# Minibinder changes against a FAS1-like dehydratase domain

Target, a FAS1-like dehydratase domain-containing protein from Actinomycetes: MASVGQVQDITPFDHLLGTWSEARTAPYAVSLDSIRRFVQGAMNTDDVYGNTDAAVVARFGGVVAPPLYPLNVFVRALGTPDPLDRLRDDPHWDAAGGVAAYDLPPIDTPLVKTLNGGTEARVVALAKVGDRISTQARYLDITPREGKSGPLLIVRVEVRYFEQNGMDLLRTVRTLIRR

Starting minibinder, 72 residues: DLPVTVTRESPSRWRVRDARGRDLVVIESEKAEEVTARLLRSGLLIVFVKREDLVQLLQAQPGPNTKIIIEN

Here is the predicted structure of the unmutated complex.
Amino acid sequence: MASVGQVQDITPFDHLLGTWSEARTAPYAVSLDSIRRFVQGAMNTDDVYGNTDAAVVARFGGVVAPPLYPLNVFVRALGTPDPLDRLRDDPHWDAAGGVAAYDLPPIDTPLVKTLNGGTEARVVALAKVGDRISTQARYLDITPREGKSGPLLIVRVEVRYFEQNGMDLLRTVRTLIRR
Amino acid sequence: DLPVTVTRESPSRWRVRDARGRDLVVIESEKAEEVTARLLRSGLLIVFVKREDLVQLLQAQPGPNTKIIIEN
């Protein structure tokens, strides 16, 4: 296995950057029940979310979900435990476990420990009941750095969440620190 | 609920901190007029971004350098 110093002399990860993973589409359309379960733990408010009143529906063009709802849709793969059950117990699970679900090629590095370096979420539009949400990810950059405790890789992953017409709902960038 | 503090740093930027002064999230929104937040005992952060036309509900995992940008 090549040393980290040899990795700094060669930029072996450039071929991984910018390519979107194969899109995954949620197996079910956004439903009223799933929106209401998602907002249940937040509070009882007279919100627009999951609101079927005709004036609200006309204003938004549908029954809308909260801005970060798409994150919840892709916590599980087909045949795994229902992510709504996880929201009752651990509503943060999908944010913490999302690295393995990106469906991106592996990074060939001996730096096997992964730490959370931060998250940016960019809210573009609201999902609506009936939307079929898809997601895909790409590496934005993979940068070697020298840390106080040895070499690091700084990995930035962009995920887009988009609906059946290809319009973005949410984009996230997560920074991961390999060490 | 656990205590939180919300500070407006600029016309379009708010910072949410826990009781120990640790950052939980930064909110950027050009149209927001007020931001409030709740931190649940579970660790879930709920942020309300109040605009003239609506209140946006954000459920976020707090963490290092977490930012939410509302483009519309």

The site on the target had two parts. One comprised helices and loops around Phe38, Ala42, Tyr49, Pro67 and Leu68, and met the binder's strand from Val55 to Ala60. The other was a strand running from Asn116 to Val123, which paired with the binder's last strand through backbone hydrogen bonds.

Nothing was measured at the bench: all structures and binding effects here are model predictions. Each step altered the baseline, meaning the best design up to that point.

## Step 1: Gln59 to Gly

The binder's Gln59 lay against target Phe38 and hydrogen-bonded to its backbone. With Gly there, the binder was expected to bind far less tightly, and the change was dropped. The variant could not be placed reliably on the target. Gly has no side chain to make either contact, and its flexibility may also have loosened the strand.

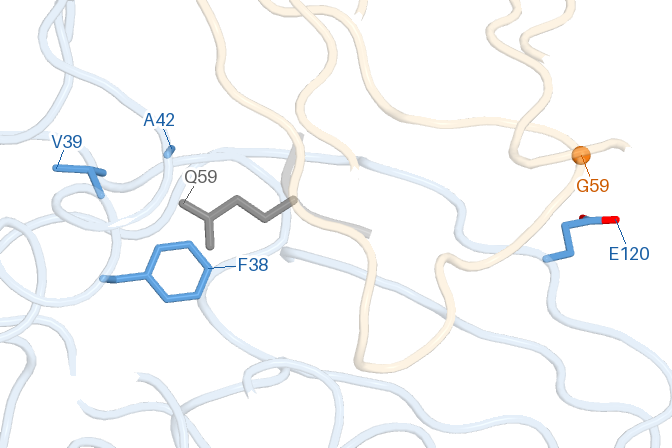
Gln59 to Gly, overlaid on the baseline pose near target Phe38, Val39 and Ala42, with the old side chain gray, the new residue orange and the target blue. Only one of the repeated predictions is pictured each time, with dashes for its possible hydrogen bonds; only those that persist from model to model count as bonds in the text.

## Step 2: Gln61 to Arg

Gln61, in a binder loop, only grazed target Ala95. The Arg variant looked like a better binder than the baseline in the prediction and replaced it. Arg61 formed a salt bridge with target Asp90, and binder Lys67 gained contact with target Glu120. A long, positive side chain probably helped by reaching the nearby acid.

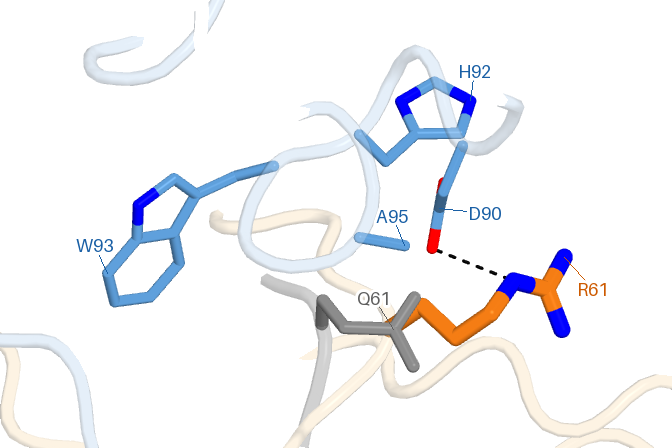
Gln61 to Arg, with target Asp90, His92, Trp93 and Ala95.

## Step 3: Leu58 to Ala and Ile68 to Met

Binder Leu58 rested on target Pro67 and Leu68, and binder Ile68 on target Trp93. Against the baseline, the pair likely lost heavily on binding and was discarded. Ala58 made no lasting contact, and Met68 only brushed target Leu68 and Ala121. Binder Gln59 also lost its hydrogen bond, and Pro64 its contact with target Asn116. Reduced hydrophobic packing was a plausible cause, though neither change was tried alone.

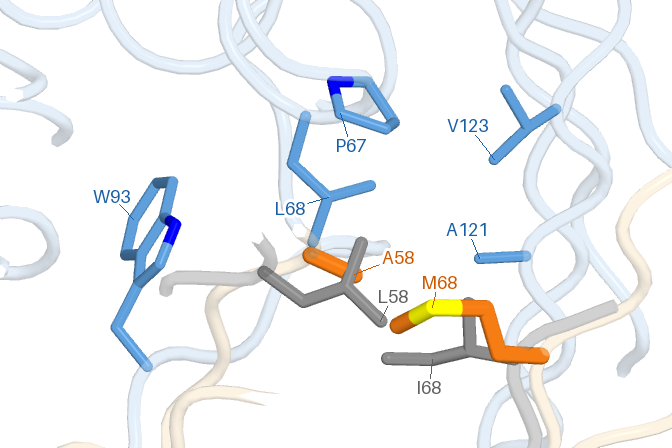
Leu58 to Ala and Ile68 to Met, with target Pro67, Leu68, Trp93 and Ala121.

## Step 4: Glu33 to Arg

Glu33 sat on a binder strand with no persistent target contact. With Arg, the binder was expected to bind about as tightly, so the baseline stood. Arg33 also stayed clear of the target, which probably explained why reversing the charge mattered so little.

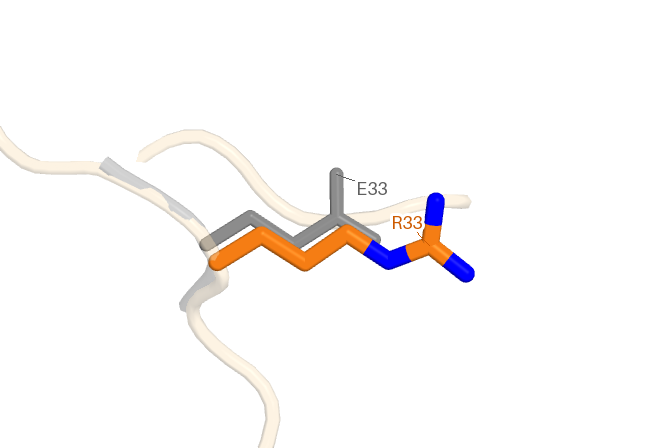
Glu33 to Arg, with no target residue close enough to draw.

## Step 5: Asp53 to Glu and Ala60 to Phe

The backbone of binder loop residue Asp53 hydrogen-bonded to target Arg59, while binder Ala60 touched target Trp93. The modelled double variant looked like a better binder and became the baseline. Glu53 only skimmed target Arg59 and Phe60, and the binder's new Phe60 packed against target Leu68. An aromatic ring could have buried more hydrophobic surface than Ala, but the gain could not be assigned to either change.

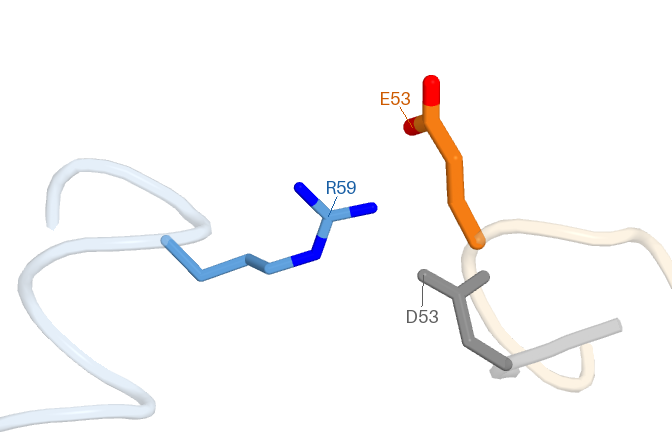
Asp53 to Glu, with target Arg59.

## Step 6: Gln56 to His

Binder Gln56 leaned on target Pro67. Against the baseline, His likely tied on binding and was not kept. It leaned on the same proline, suggesting that either polar side chain could cover that ring.

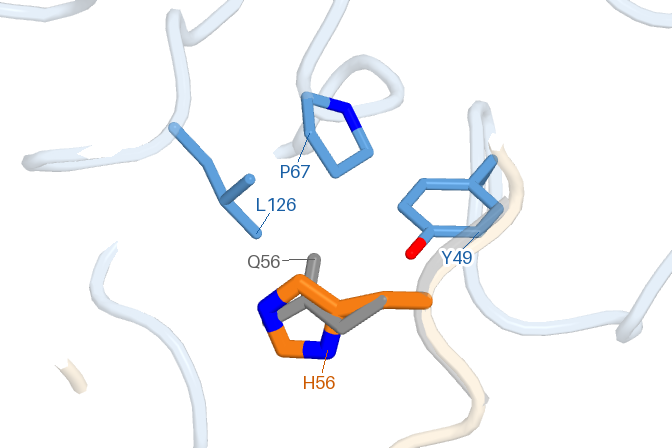
Gln56 to His, with target Tyr49, Pro67 and Leu126.

## Step 7: Arg38 to Trp

From a binder strand, Arg38 had hydrogen-bonded to the backbone of target Ala42. With Trp, the binder was expected to bind much less tightly, and Arg stayed. No dependable binding pose emerged. The broad, rigid ring may have fitted poorly where a slender, flexible hydrogen-bond donor had reached the target's loop.

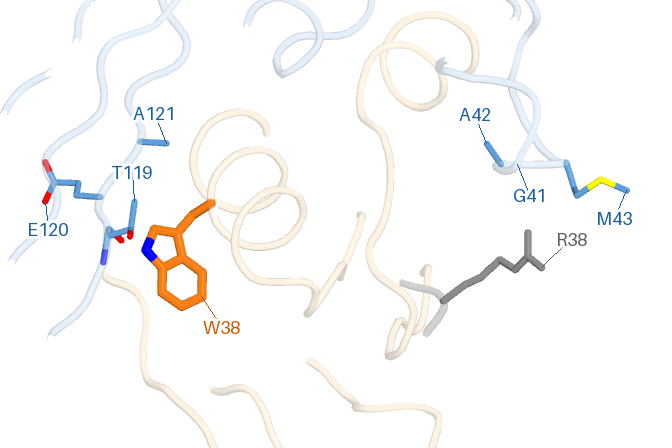
Arg38 to Trp, overlaid on the baseline pose near target Gly41, Ala42, Met43 and Glu120.

## Step 8: Val55 to Phe and Gln59 to Val

Binder Val55 touched target Asp46, and its backbone hydrogen-bonded to Asp46 and Tyr49. Binder Gln59 still held target Phe38 by packing and a hydrogen bond. The modelled variant looked like a worse binder than the baseline and was set aside. Phe55 kept only the bond to Tyr49, while Val59 touched Phe38 but had no polar group to bond with it. Either loss could have contributed.

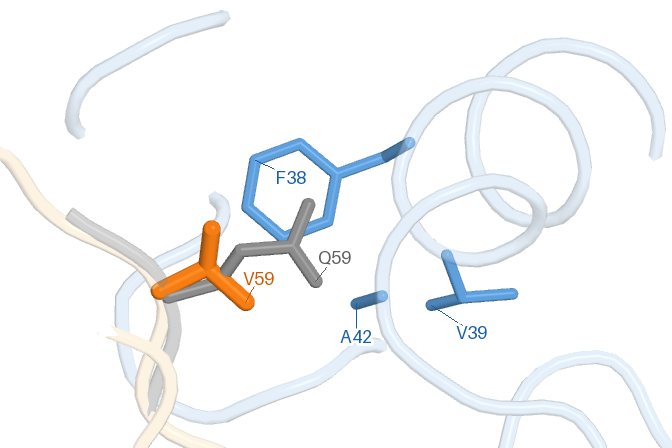
Gln59 to Val, with target Phe38, Val39 and Ala42.

## Step 9: Arg51 to Thr

Arg51, in a binder loop, had no regular contact with the target. Against the baseline, Thr likely won on binding and was carried forward. Thr51 made no lasting contact either, although distant binder Asn72 now packed on target Val124. The contacts did not clearly explain the gain.

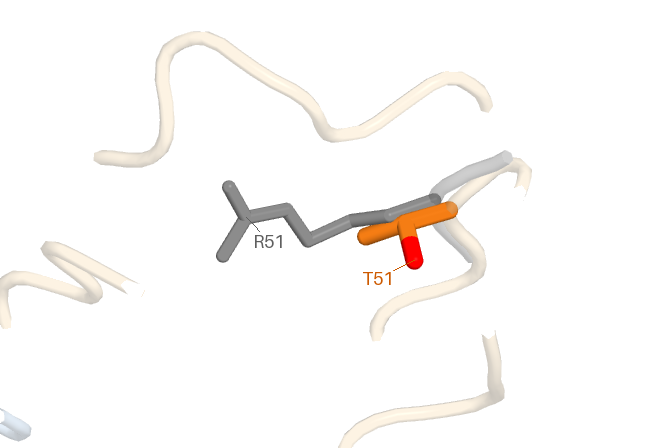
Arg51 to Thr, with no target residue within drawing range.

## Step 10: Gln56 to Met and Leu58 to Tyr

Both binder residues lay on target Pro67, and Leu58 also reached target Leu68. With Met and Tyr, the binder was expected to bind far less tightly, so neither was kept. Met56 made only glancing contact with target Tyr49 and Pro67, Tyr58 retained the partners of Leu58, and binder Asn72 came away from target Val124. The larger, more polar Tyr may have suited this patch poorly, but its effect could not be separated from that of Met56.

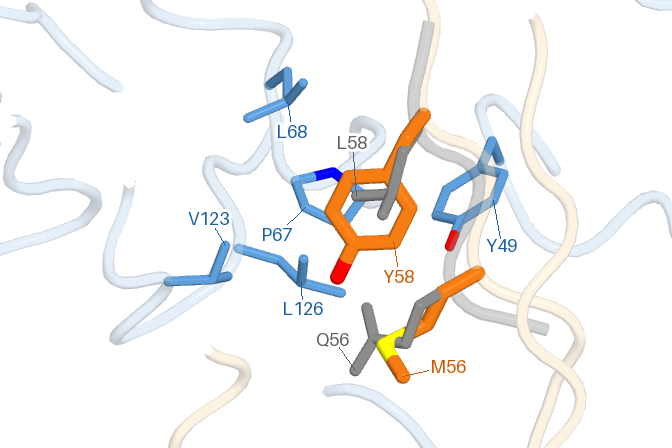
Gln56 to Met and Leu58 to Tyr, with target Tyr49, Pro67 and Leu68.

## Step 11: Glu71 to Asp and Asn72 to Met

At the binder's tail, Glu71 packed and formed a salt bridge with target Arg122, and paired its backbone with target Val123. Asn72 touched target Val124. The variant looked like neither a better nor a worse binder in the prediction, and the baseline remained. Asp71 preserved the interactions of Glu, Met72 spread along the target from Val123 to Leu126, and binder Ile70 settled onto Val123. The extra packing may have been worth little at a mobile chain end.

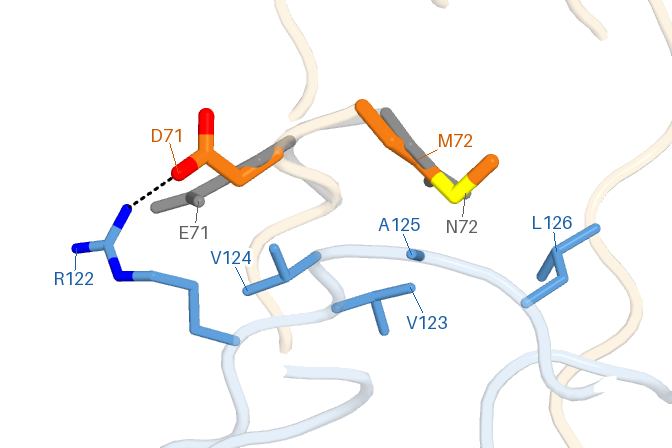
Glu71 to Asp and Asn72 to Met, with target Arg122 through Leu126.

## Step 12: Leu39 to Tyr and Phe48 to Asp

On neighboring binder strands, Leu39 had no consistent target contact and Phe48 just brushed target Ala42. Against the baseline, the pair likely tied on binding and was not adopted. Neither new residue engaged the target, so these positions seemed to contribute little to the interface.

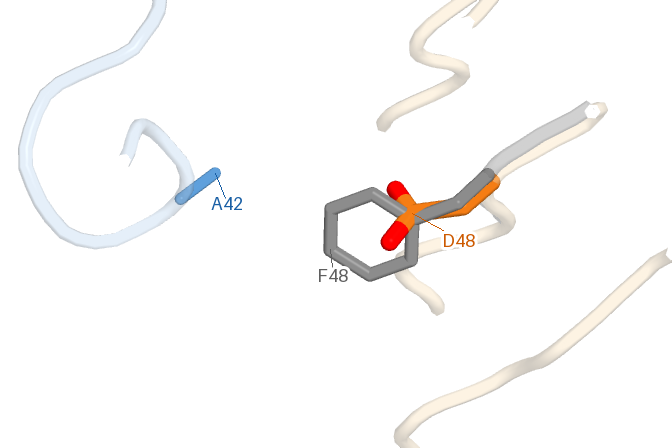
Phe48 to Asp, with target Ala42.

## Step 13: Phe60 to Arg and Pro64 to Glu

Binder Phe60 sat against target Leu68, and binder Pro64, in a loop, against target Asn116. With both replaced, the binder was expected to bind much more weakly, and the changes were dropped. Its position on the target became uncertain. A charge beside Leu68, the loss of proline's rigidity, or both could have been responsible.

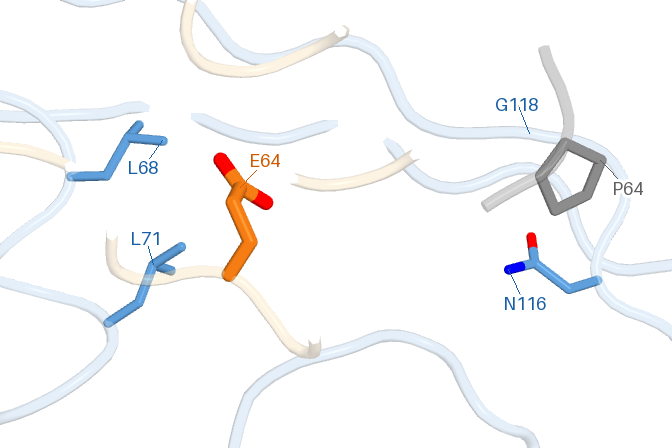
Pro64 to Glu, overlaid on the baseline pose near target Leu68, Leu71, Asn116 and Gly118.

## Step 14: Gln59 to Ile and Ile70 to Pro

Binder Gln59 packed and hydrogen-bonded at target Phe38, while binder Ile70 lightly touched target Val123. The modelled variant looked like a far worse binder than the baseline and was discarded. It had no reliable pose. Like Gly and Val, Ile could not supply the side-chain hydrogen bond. Pro, which lacks a backbone NH, may also have distorted the strand that paired with the target.

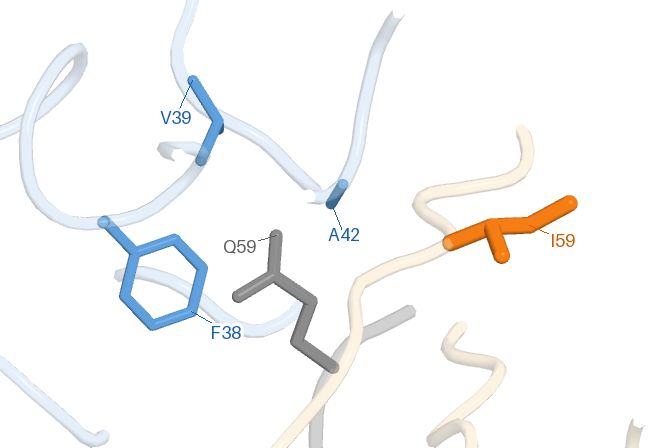
Gln59 to Ile, overlaid on the baseline pose near target Phe38, Val39 and Ala42.

## Step 15: Asn72 to Tyr

The binder's terminal Asn72 rested on target Val124. Against the baseline, Tyr likely lost on binding, so Asn was retained. Tyr72 reached target Val123, Val124 and Leu126, but binder Gln56 lost its contact with target Pro67. Unlike flexible Met, the rigid ring may have been accommodated at the cost of packing nearby.

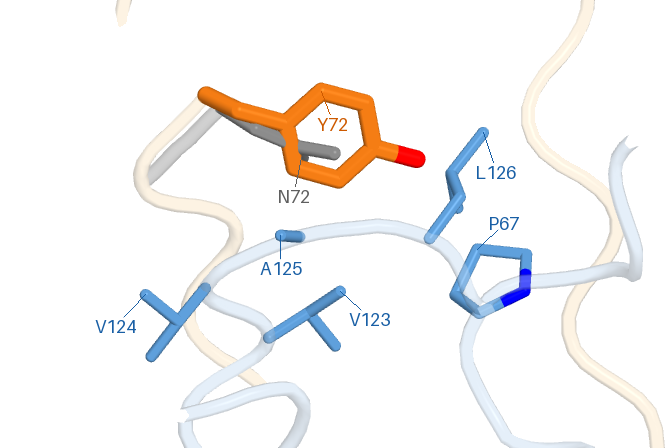
Asn72 to Tyr, with target Pro67, Val123, Val124 and Leu126.

## The final design

The best design was the baseline from step 9, carrying Arg51 to Thr, Asp53 to Glu, Ala60 to Phe and Gln61 to Arg. It was predicted to bind far better than the start, with a confidently modelled interface.

Final sequence: DLPVTVTRESPSRWRVRDARGRDLVVIESEKAEEVTARLLRSGLLIVFVKTEELVQLLQFRPGPNTKIIIEN

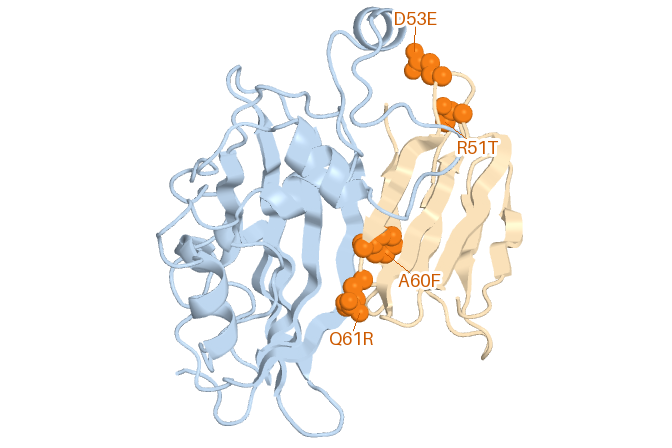
The final complex, with the target pale blue, the binder pale orange and the side chains changed from the start as orange spheres.

## What the predictions favored

The predictions favored a binder strand with hydrophobic side chains facing the target's helices and loops. Leu57 lay against target Val39, Ala42, Tyr49 and Pro66, Leu58 against Pro67 and Leu68, and Phe60 against Leu68, although none was varied alone. Binder position 59 appeared to need Gln, which could both pack and hydrogen-bond at target Phe38, since every variant lacking it fared worse. Position 56 accepted Gln or His.

Along the target's strand, the models retained backbone pairing from binder Asn65, Lys67, Ile69 and Glu71, with an acid, Glu or Asp, facing target Arg122. They also preferred Arg to Gln at binder position 61 and Arg to Trp at 38, though neither arginine's polar contact persisted in the final model. Thr was preferred to Arg at 51 for unclear reasons.

The single changes to avoid in the binder were Gly at 59, Trp at 38 and Tyr at 72. Ala or Tyr at 58, charges at 60 and 64, and Pro at 70 were suspect, but appeared only in paired changes. Extra contacts at the tail brought no predicted gain.